The starting design is a 119-residue nanobody, modelled against a mostly helical face of L-dopachrome isomerase from Unionidae, the freshwater mussels.

Target, possibly one domain of the full protein: MTLTHVTVVLRTNVPPESIQKEFLSKMTTFISNLFGAETGNVVVELHTNIQMMRAGSTSPMINMNVHHNSDKVGTAKVELAGSIAQFLSREISMPFDRTQVLFFDTRKCS

Starting binder: QVQLAETGGGLVQPGGARTLSCAASESVESMLNLGWYRQAPGKPRELVAEIYKRGVKFYGDSLKGRFTISRDNAANTVNLQMNNLAPEDTALYYCNAFTYKGGRFYLYWGQGTQVTVSS

Modelled complex:
């Protein structure tokens, strides 16, 4: 059985002051539990103050890329993206409709 | 439209226990997330506990170990077991449900149930 590894890269236009200092560790724990990955196999990369626009608006938004080797993602993308969107809404007040989550299977990169 | 109804609130003595229940008008098994939040007078609403569709649970920072969330698919409820209650747990407790329908996410809230610890 191959151990699950997940790297998440978050890009947002909100300033770092809007994000609590515990966010990286909370996100790590959240992703670890959501994917069944040990925390040592989770990477969280956060980029703030990015110039971004969606649908003609610079209101708060976030794009999140999830790189994974998990068989559980294929049929569960909506459930996983929704779970992540709710976490971000709760933790950093990110609106659901301004959150984009994309999944990339690292075993199928070609 | 998902309708949520909380029950089980009331007056409890310090150190006591209480179970809150939230009945849903649609299948709790189909929800992406179900949660319990609370709001004390003059304070912002805060997460108490949540359970995701895949069974993963999260608890508020200061509540871990005393409170347990569970989903009962047969009863179609999400429940919150609260142990060792203290006056600071006095609050209006809300259930919520997070869903996906027609390409959109929705968040529904119940009306809340009051838990009051001691007099």
């Amino acid at each position: 059985m191959t151990l699950t590894h997940v790297t998440v890269v978050l890009r947002t236009n909100v300033p770092p002051e809007s994000i609590q200092k515990e966010f990286l560790s909370k996100m790590t724990t959240f992703i670890s539990n959501l994917f069944g990955a040990e925390t040592g196999n989770v990477v969280v990369e956060l980029h703030t103050n990015i110039q971004m626009m969606r649908a003609g608006s610079t209101s708060p938004m976030i794009n999140m890329n999830v790189h994974h080797n998990s068989d559980k993602v294929g049929t569960a993308k909506v459930e996983l993206a929704g779970s992540i969107a709710q976490f971000l809404s709760r933790e950093i007040s990110m609106p659901f409709d301004r959150t984009q989550v994309l999944f990339f299977d690292t075993r199928k990169c070609s | 439209q998902v309708q949520l109804a909380e029950t089980g609130g009331g007056l409890v003595q310090p150190g006591g226990a209480r179970t809150l229940s939230c009945a849903a008008s649609e299948s709790v098994e189909s929800m992406l997330n179900l949660g319990w939040y609370r709001q004390a007078p003059g304070k912002p609403r805060e997460l108490v506990a949540e359970i995701y569709k895949r069974g993963v649970k999260f608890y508020g920072d200061s509540l871990k170990g005393r409170f347990t969330i569970s989903r009962d698919n047969a009863a179609n409820t999400v429940n919150l077991q609260m142990n060792n209650l203290a006056p600071e747990d006095t609050a209006l407790y809300y259930c919520n449900a997070f869903t996906y329908k027609g390409g959109r996410f929705y968040l529904y809230w119940g009306q809340g149930t009051q838990v009051t610890v001691s007099s």

Residues are numbered sequentially along each chain, without an antibody numbering scheme. The binder's CDR1 meets target E79 and Q86, while CDR2 spreads across target F30, N33, E79 and S83 and forms a salt bridge to R90. CDR3 covers target V78, G82, Q86 and F96, and the framework adds contacts with target R90 and K26.

Every structure and binding effect here comes from computation, with no laboratory test behind it. Each trial edits the best design so far, called the parent.

## Trial 1: N33->F

Binder N33, in CDR1, rests against target Q86 and hydrogen-bonds to it. The binder with N33->F is predicted to underperform the parent, and the edit is dropped. The variant has no reliable placement on the target. Phenylalanine gives up the hydrogen bond and adds a bulky ring, and either could be responsible.

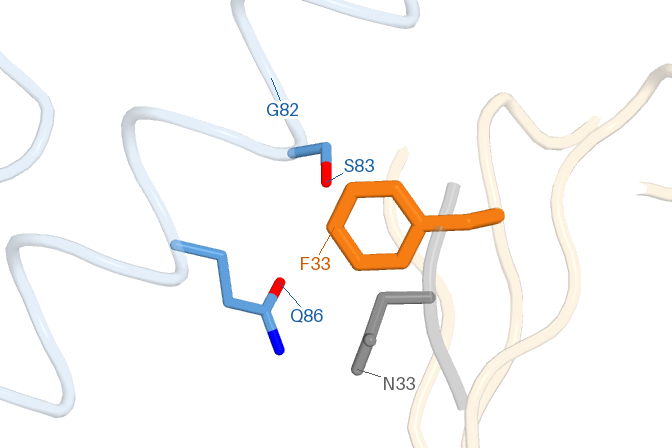
N33->F near target G82, S83 and Q86, with the old side chain in gray, the new one in orange and target residues in blue. Only one of the repeated predictions is pictured each time, with dashes for its possible hydrogen bonds; the text follows the consensus of the predictions, so the two can differ.

## Trial 2: R54->K

Binder R54, in CDR2, forms a salt bridge with target E79. With R54->K, the modelled interaction is less favored, so arginine stays. Lysine still touches E79 but loses the bridge. It may be bringing a positive charge to the interface without the pairing that helps pay for it.

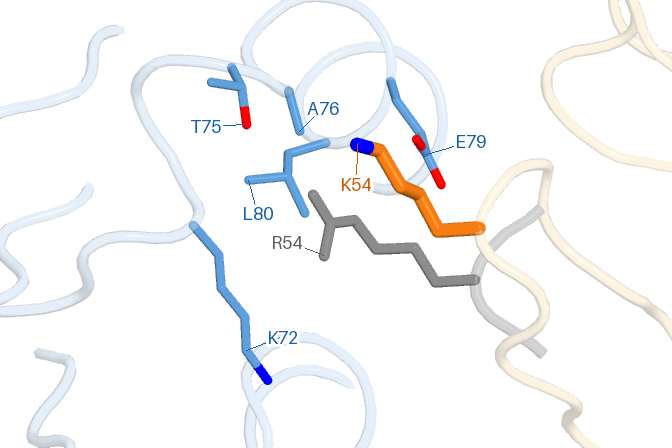
R54->K with target K72, A76 and E79.

## Trial 3: F98->W

Binder F98, in CDR3, lies against target G82, Q86 and F96. Predicted affinity for F98->W is sharply down, and the edit is discarded. The modelled complex is too uncertain to read contacts from. Glycine lets a ring come close to the helix backbone, and the larger indole may not fit that space.

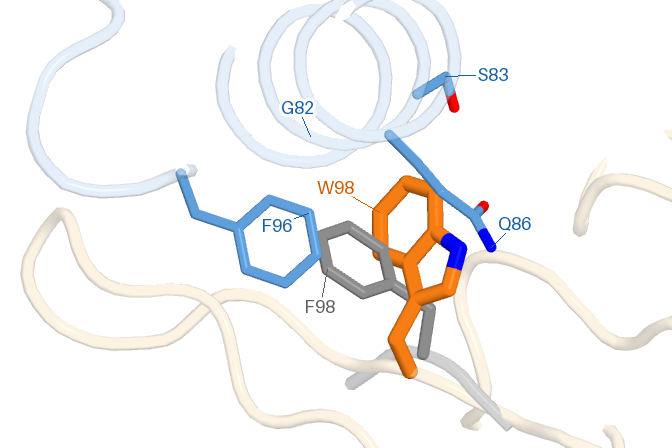
F98->W, laid onto the parent's pose, with target G82, Q86 and F96.

## Trial 4: L107->Y

Binder L107, also in CDR3, touches target F96. In the prediction, L107->Y seems unfavorable to binding, and leucine is kept. Tyrosine could in principle stack with F96, but no dependable pose emerges. Its extra length or polar tip may be hard to accommodate.

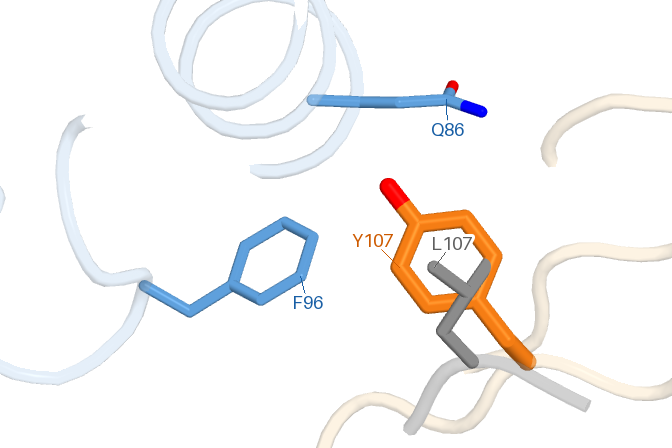
L107->Y beside target Q86 and F96.

## Trial 5: L32->F

Binder L32, in CDR1, leans on target E79. For L32->F, computed binding shows a large loss relative to the parent, which stays in place. With no trustworthy pose, the cause is a guess: a rigid ring may be too large this close to the target helix.

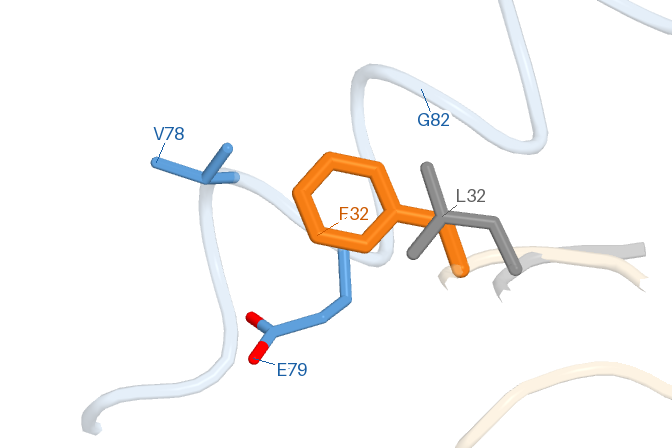
L32->F with target V78, E79 and G82.

## Trial 6: E50->D + Y52->F

In CDR2, binder E50 makes a salt bridge with target R90, and Y52 sits against target F30 and S83. Given E50->D + Y52->F, the model expects essentially unaltered binding, so neither edit is adopted. The shorter D50 still reaches R90, and F52 keeps both of tyrosine's contacts. The acid and the ring probably matter more than the exact reach or the hydroxyl.

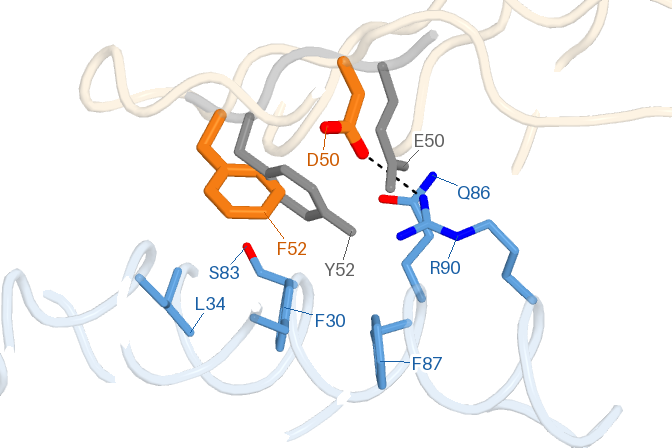
E50->D + Y52->F with target F30, S83 and R90.

## Trial 7: R54->F + F105->I

Binder R54 pairs with target E79, while F105 in CDR3 covers target G82. The binder with R54->F + F105->I is predicted to fall far short of the parent, and both edits are dropped. Its position on the target is uncertain. A salt bridge and a flat ring over glycine disappear together, so the loss cannot be assigned to either.

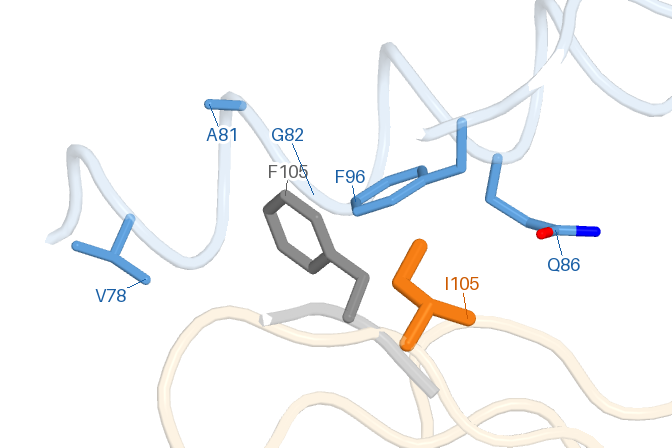
F105->I with target V78, G82 and F96.

## Trial 8: L32->F + F98->I

Binder L32 contacts target E79, and F98 contacts target G82, Q86 and F96. Under L32->F + F98->I, the computed interaction is strongly disfavored, and the parent is retained. No convincing pose is found. L32->F alone already brings a large predicted loss, so this says little about isoleucine at 98.

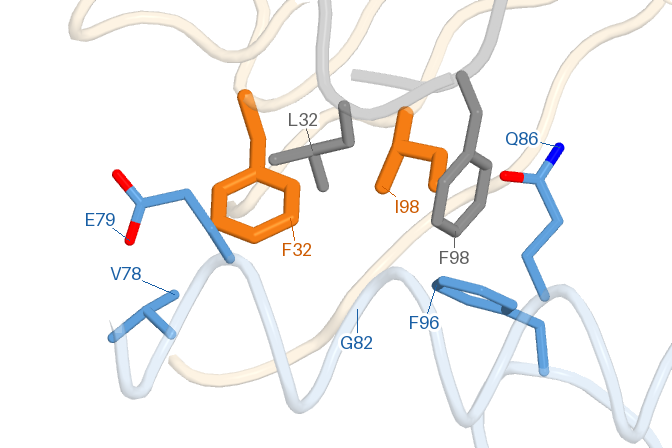
L32->F + F98->I with target E79, G82, Q86 and F96.

## Trial 9: Y100->A

Binder Y100, in CDR3, rests on target V78. Predicted affinity for Y100->A is about flat, and tyrosine stays. Alanine only grazes V78. Since a whole ring can go with so little effect, this contact probably contributes little.

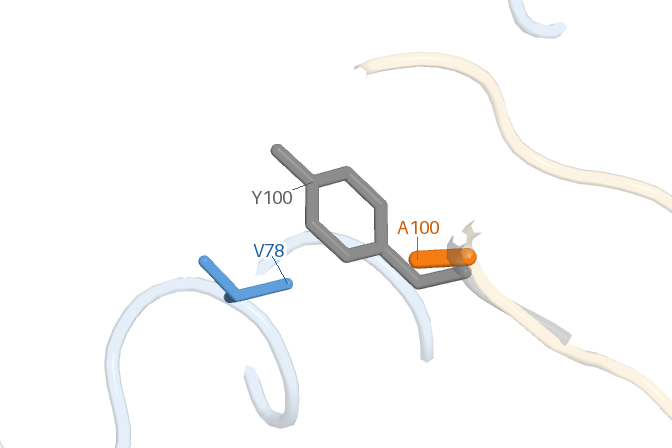
Y100->A next to target V78.

## Trial 10: N33->R + L107->Y

Binder N33 hydrogen-bonds to target Q86, and L107 touches target F96. Placed in the parent, N33->R + L107->Y seems highly unfavorable to predicted binding, and neither is kept. The pose is again unreliable. The drop exceeds that of L107->Y alone, suggesting that arginine adds a cost, perhaps through its length or its charge near target R90.

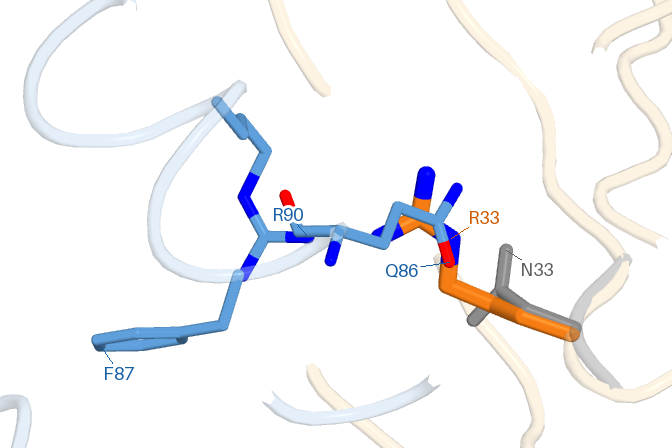
N33->R, laid onto the parent's pose, with target Q86, F87 and R90.

## Trial 11: L32->I + F58->I

Binder L32 lies against target E79, and F58 in CDR2 against target F30 and N33. For L32->I + F58->I, computed binding shows a gain, and this variant becomes the parent. I32 now contacts target G82 and S83, while I58 keeps target F30 and reaches F87. Compact, branched side chains may settle more snugly against these helices, though neither edit can be credited alone.

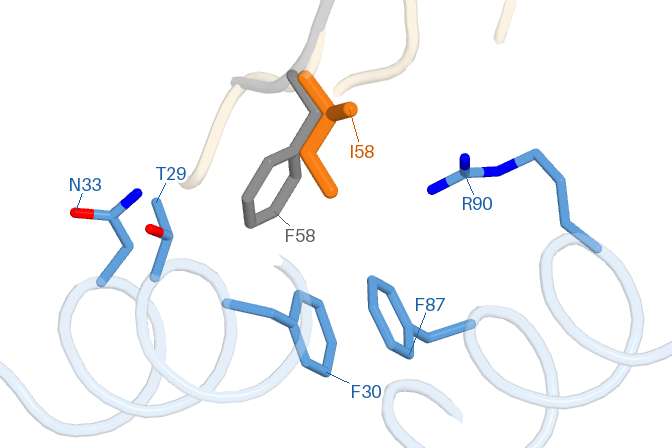
F58->I with target F30, N33 and F87.

## Trial 12: F98->E

In the new parent, binder F98 still meets target G82, Q86 and F96. Given F98->E, the model expects greatly diminished binding, so phenylalanine remains. The variant cannot be placed with confidence. A carboxylate would shed water here with no positive partner among those residues, which is probably costly.

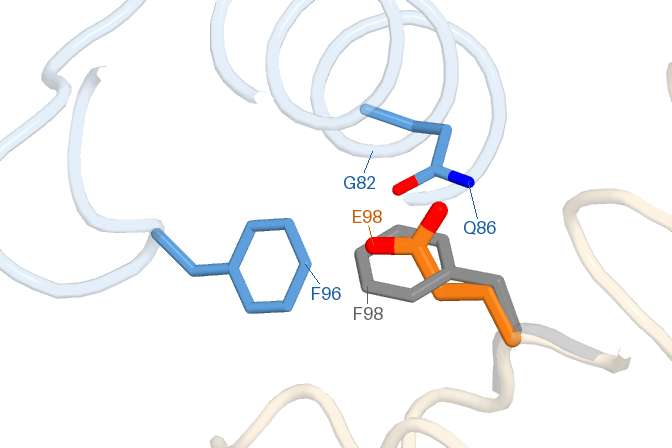
F98->E, laid onto the parent's pose, with target G82, Q86 and F96.

## Trial 13: R54->D

Binder R54 both touches target E79 and forms a salt bridge with it. The binder with R54->D is predicted to outbind the parent by a wide margin, and it becomes the new parent.

D54 forms a salt bridge with target K72. The neighboring binder K53, which previously only rested against E79, now bridges to it. Binder I32 loses contact with target G82, and Y52 with target F30. The likely benefit is better charge matching: two adjacent positive residues crowding one glutamate give way to two separate pairs. This also fits trial 2, where lysine left position 54 positive.

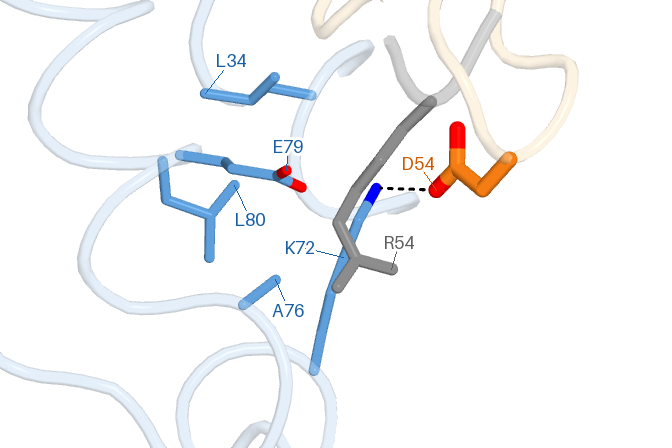
R54->D with target K72, A76 and E79.

## Trial 14: F98->L

Binder F98 continues to cover target G82, Q86 and F96. With F98->L, the modelled interaction is less favored, and the edit is dropped. Leucine reaches the same target residues. Elsewhere, binder V56 loses target N33, and K53 gains packing against E79. These contacts do not clearly explain the loss, but leucine may cover the patch less fully than a flat ring.

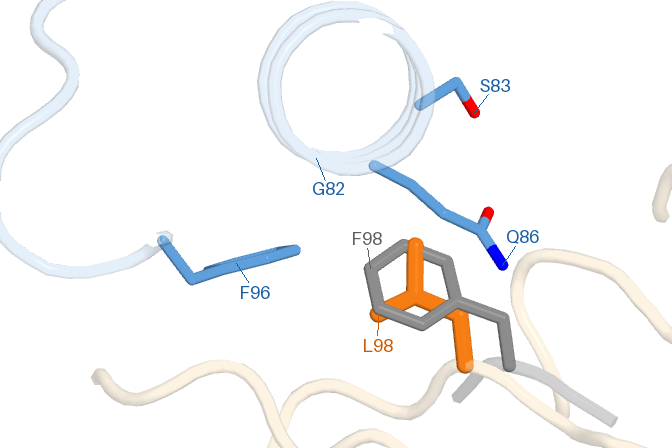
F98->L with target G82, Q86 and F96.

## Trial 15: K53->I + I58->W

Binder K53 bridges to target E79, and in this parent I58 touches target F30 and N33. Predicted affinity for K53->I + I58->W falls steeply, and both edits are discarded. I53 touches E79 but cannot pair with its charge. W58 contacts target T29 and F30, and binder L107 regains target F96. The missing salt bridge is a plausible cause, though this pair cannot establish it.

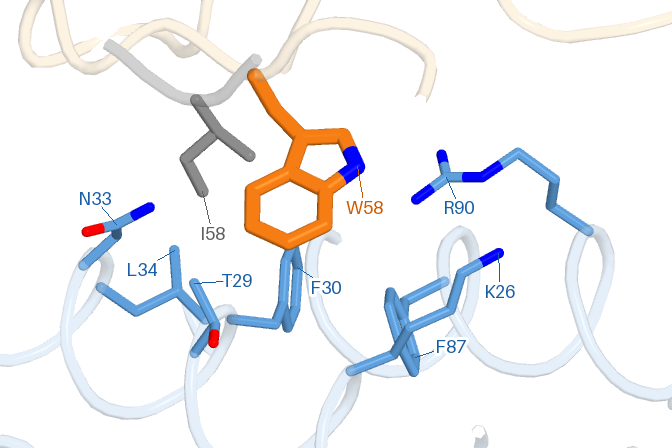
I58->W with target T29, F30 and N33.

## Trial 16: K53->I

Here binder K53, the partner of target E79, is edited alone. K53->I seems highly unfavorable to computed binding, and lysine stays. No reliable pose results. This edit is enough for a large predicted loss without tryptophan at 58, supporting the idea that E79 needs a positive partner.

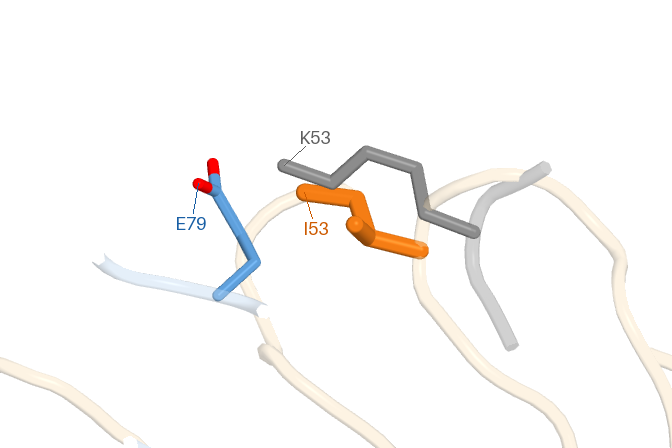
K53->I beside target E79.

## Trial 17: N33->V + I58->W

Binder N33 hydrogen-bonds to target Q86, while I58 contacts target F30 and N33. For N33->V + I58->W, computed binding is about level with the parent, which is kept.

V33 touches Q86 without a hydrogen bond, and binder E50 supplies one instead. W58 spreads over target K26, T29, F30, F87 and R90. Binder I32 picks up target G82 and S83, while Y52 loses target L34. The edits may offset each other or both be near neutral. Either way, broader contact brings no predicted gain.

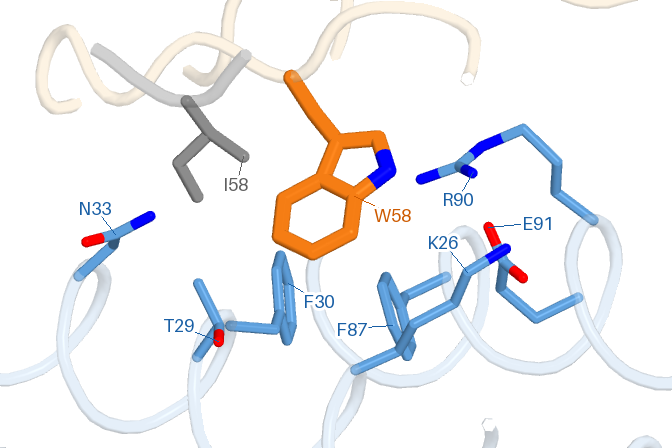
I58->W with target K26, T29, F30, F87 and R90.

## What the predictions favor

The best design carries L32->I + R54->D + F58->I. It is predicted to bind far better than the start, with moderate confidence in the modelled interface.

Final binder: QVQLAETGGGLVQPGGARTLSCAASESVESMINLGWYRQAPGKPRELVAEIYKDGVKIYGDSLKGRFTISRDNAANTVNLQMNNLAPEDTALYYCNAFTYKGGRFYLYWGQGTQVTVSS

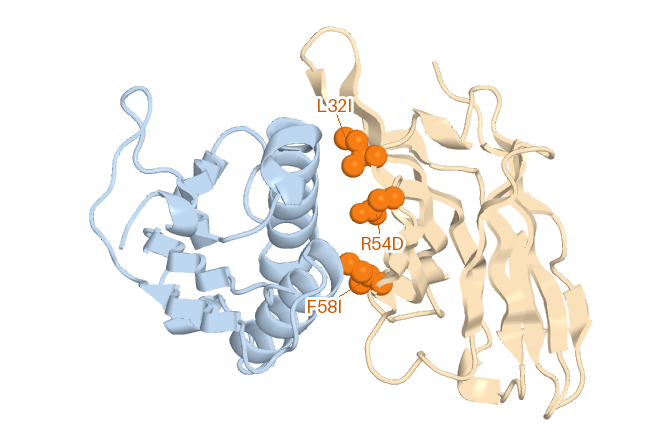
The final complex, with the target in pale blue, the binder in pale orange and the side chains that differ from the start as orange spheres.

The predictions favor a CDR2 that matches the target's charges: lysine at binder 53 for target E79, and aspartate at 54 for target K72. An acid at binder 50 pairs with target R90, which framework Y37 and L47 also contact. Binder D61 bridges to target K26, though these framework positions are untested.

Over target G82, Q86 and F96, the predictions favor phenylalanine at binder 98, ahead of larger, aliphatic or acidic replacements. Isoleucines at binder 32 and 58 are favored as a pair. Small side chains seem to suit binder 33 beside target Q86, while position 100 and the hydroxyl of Y52 appear to matter little.

The changes to avoid, by these predictions, are bulky rings at binder 32 or 33, tyrosine at 107, a return to positive charge at 54, and a hydrophobic replacement for the lysine that pairs with target E79.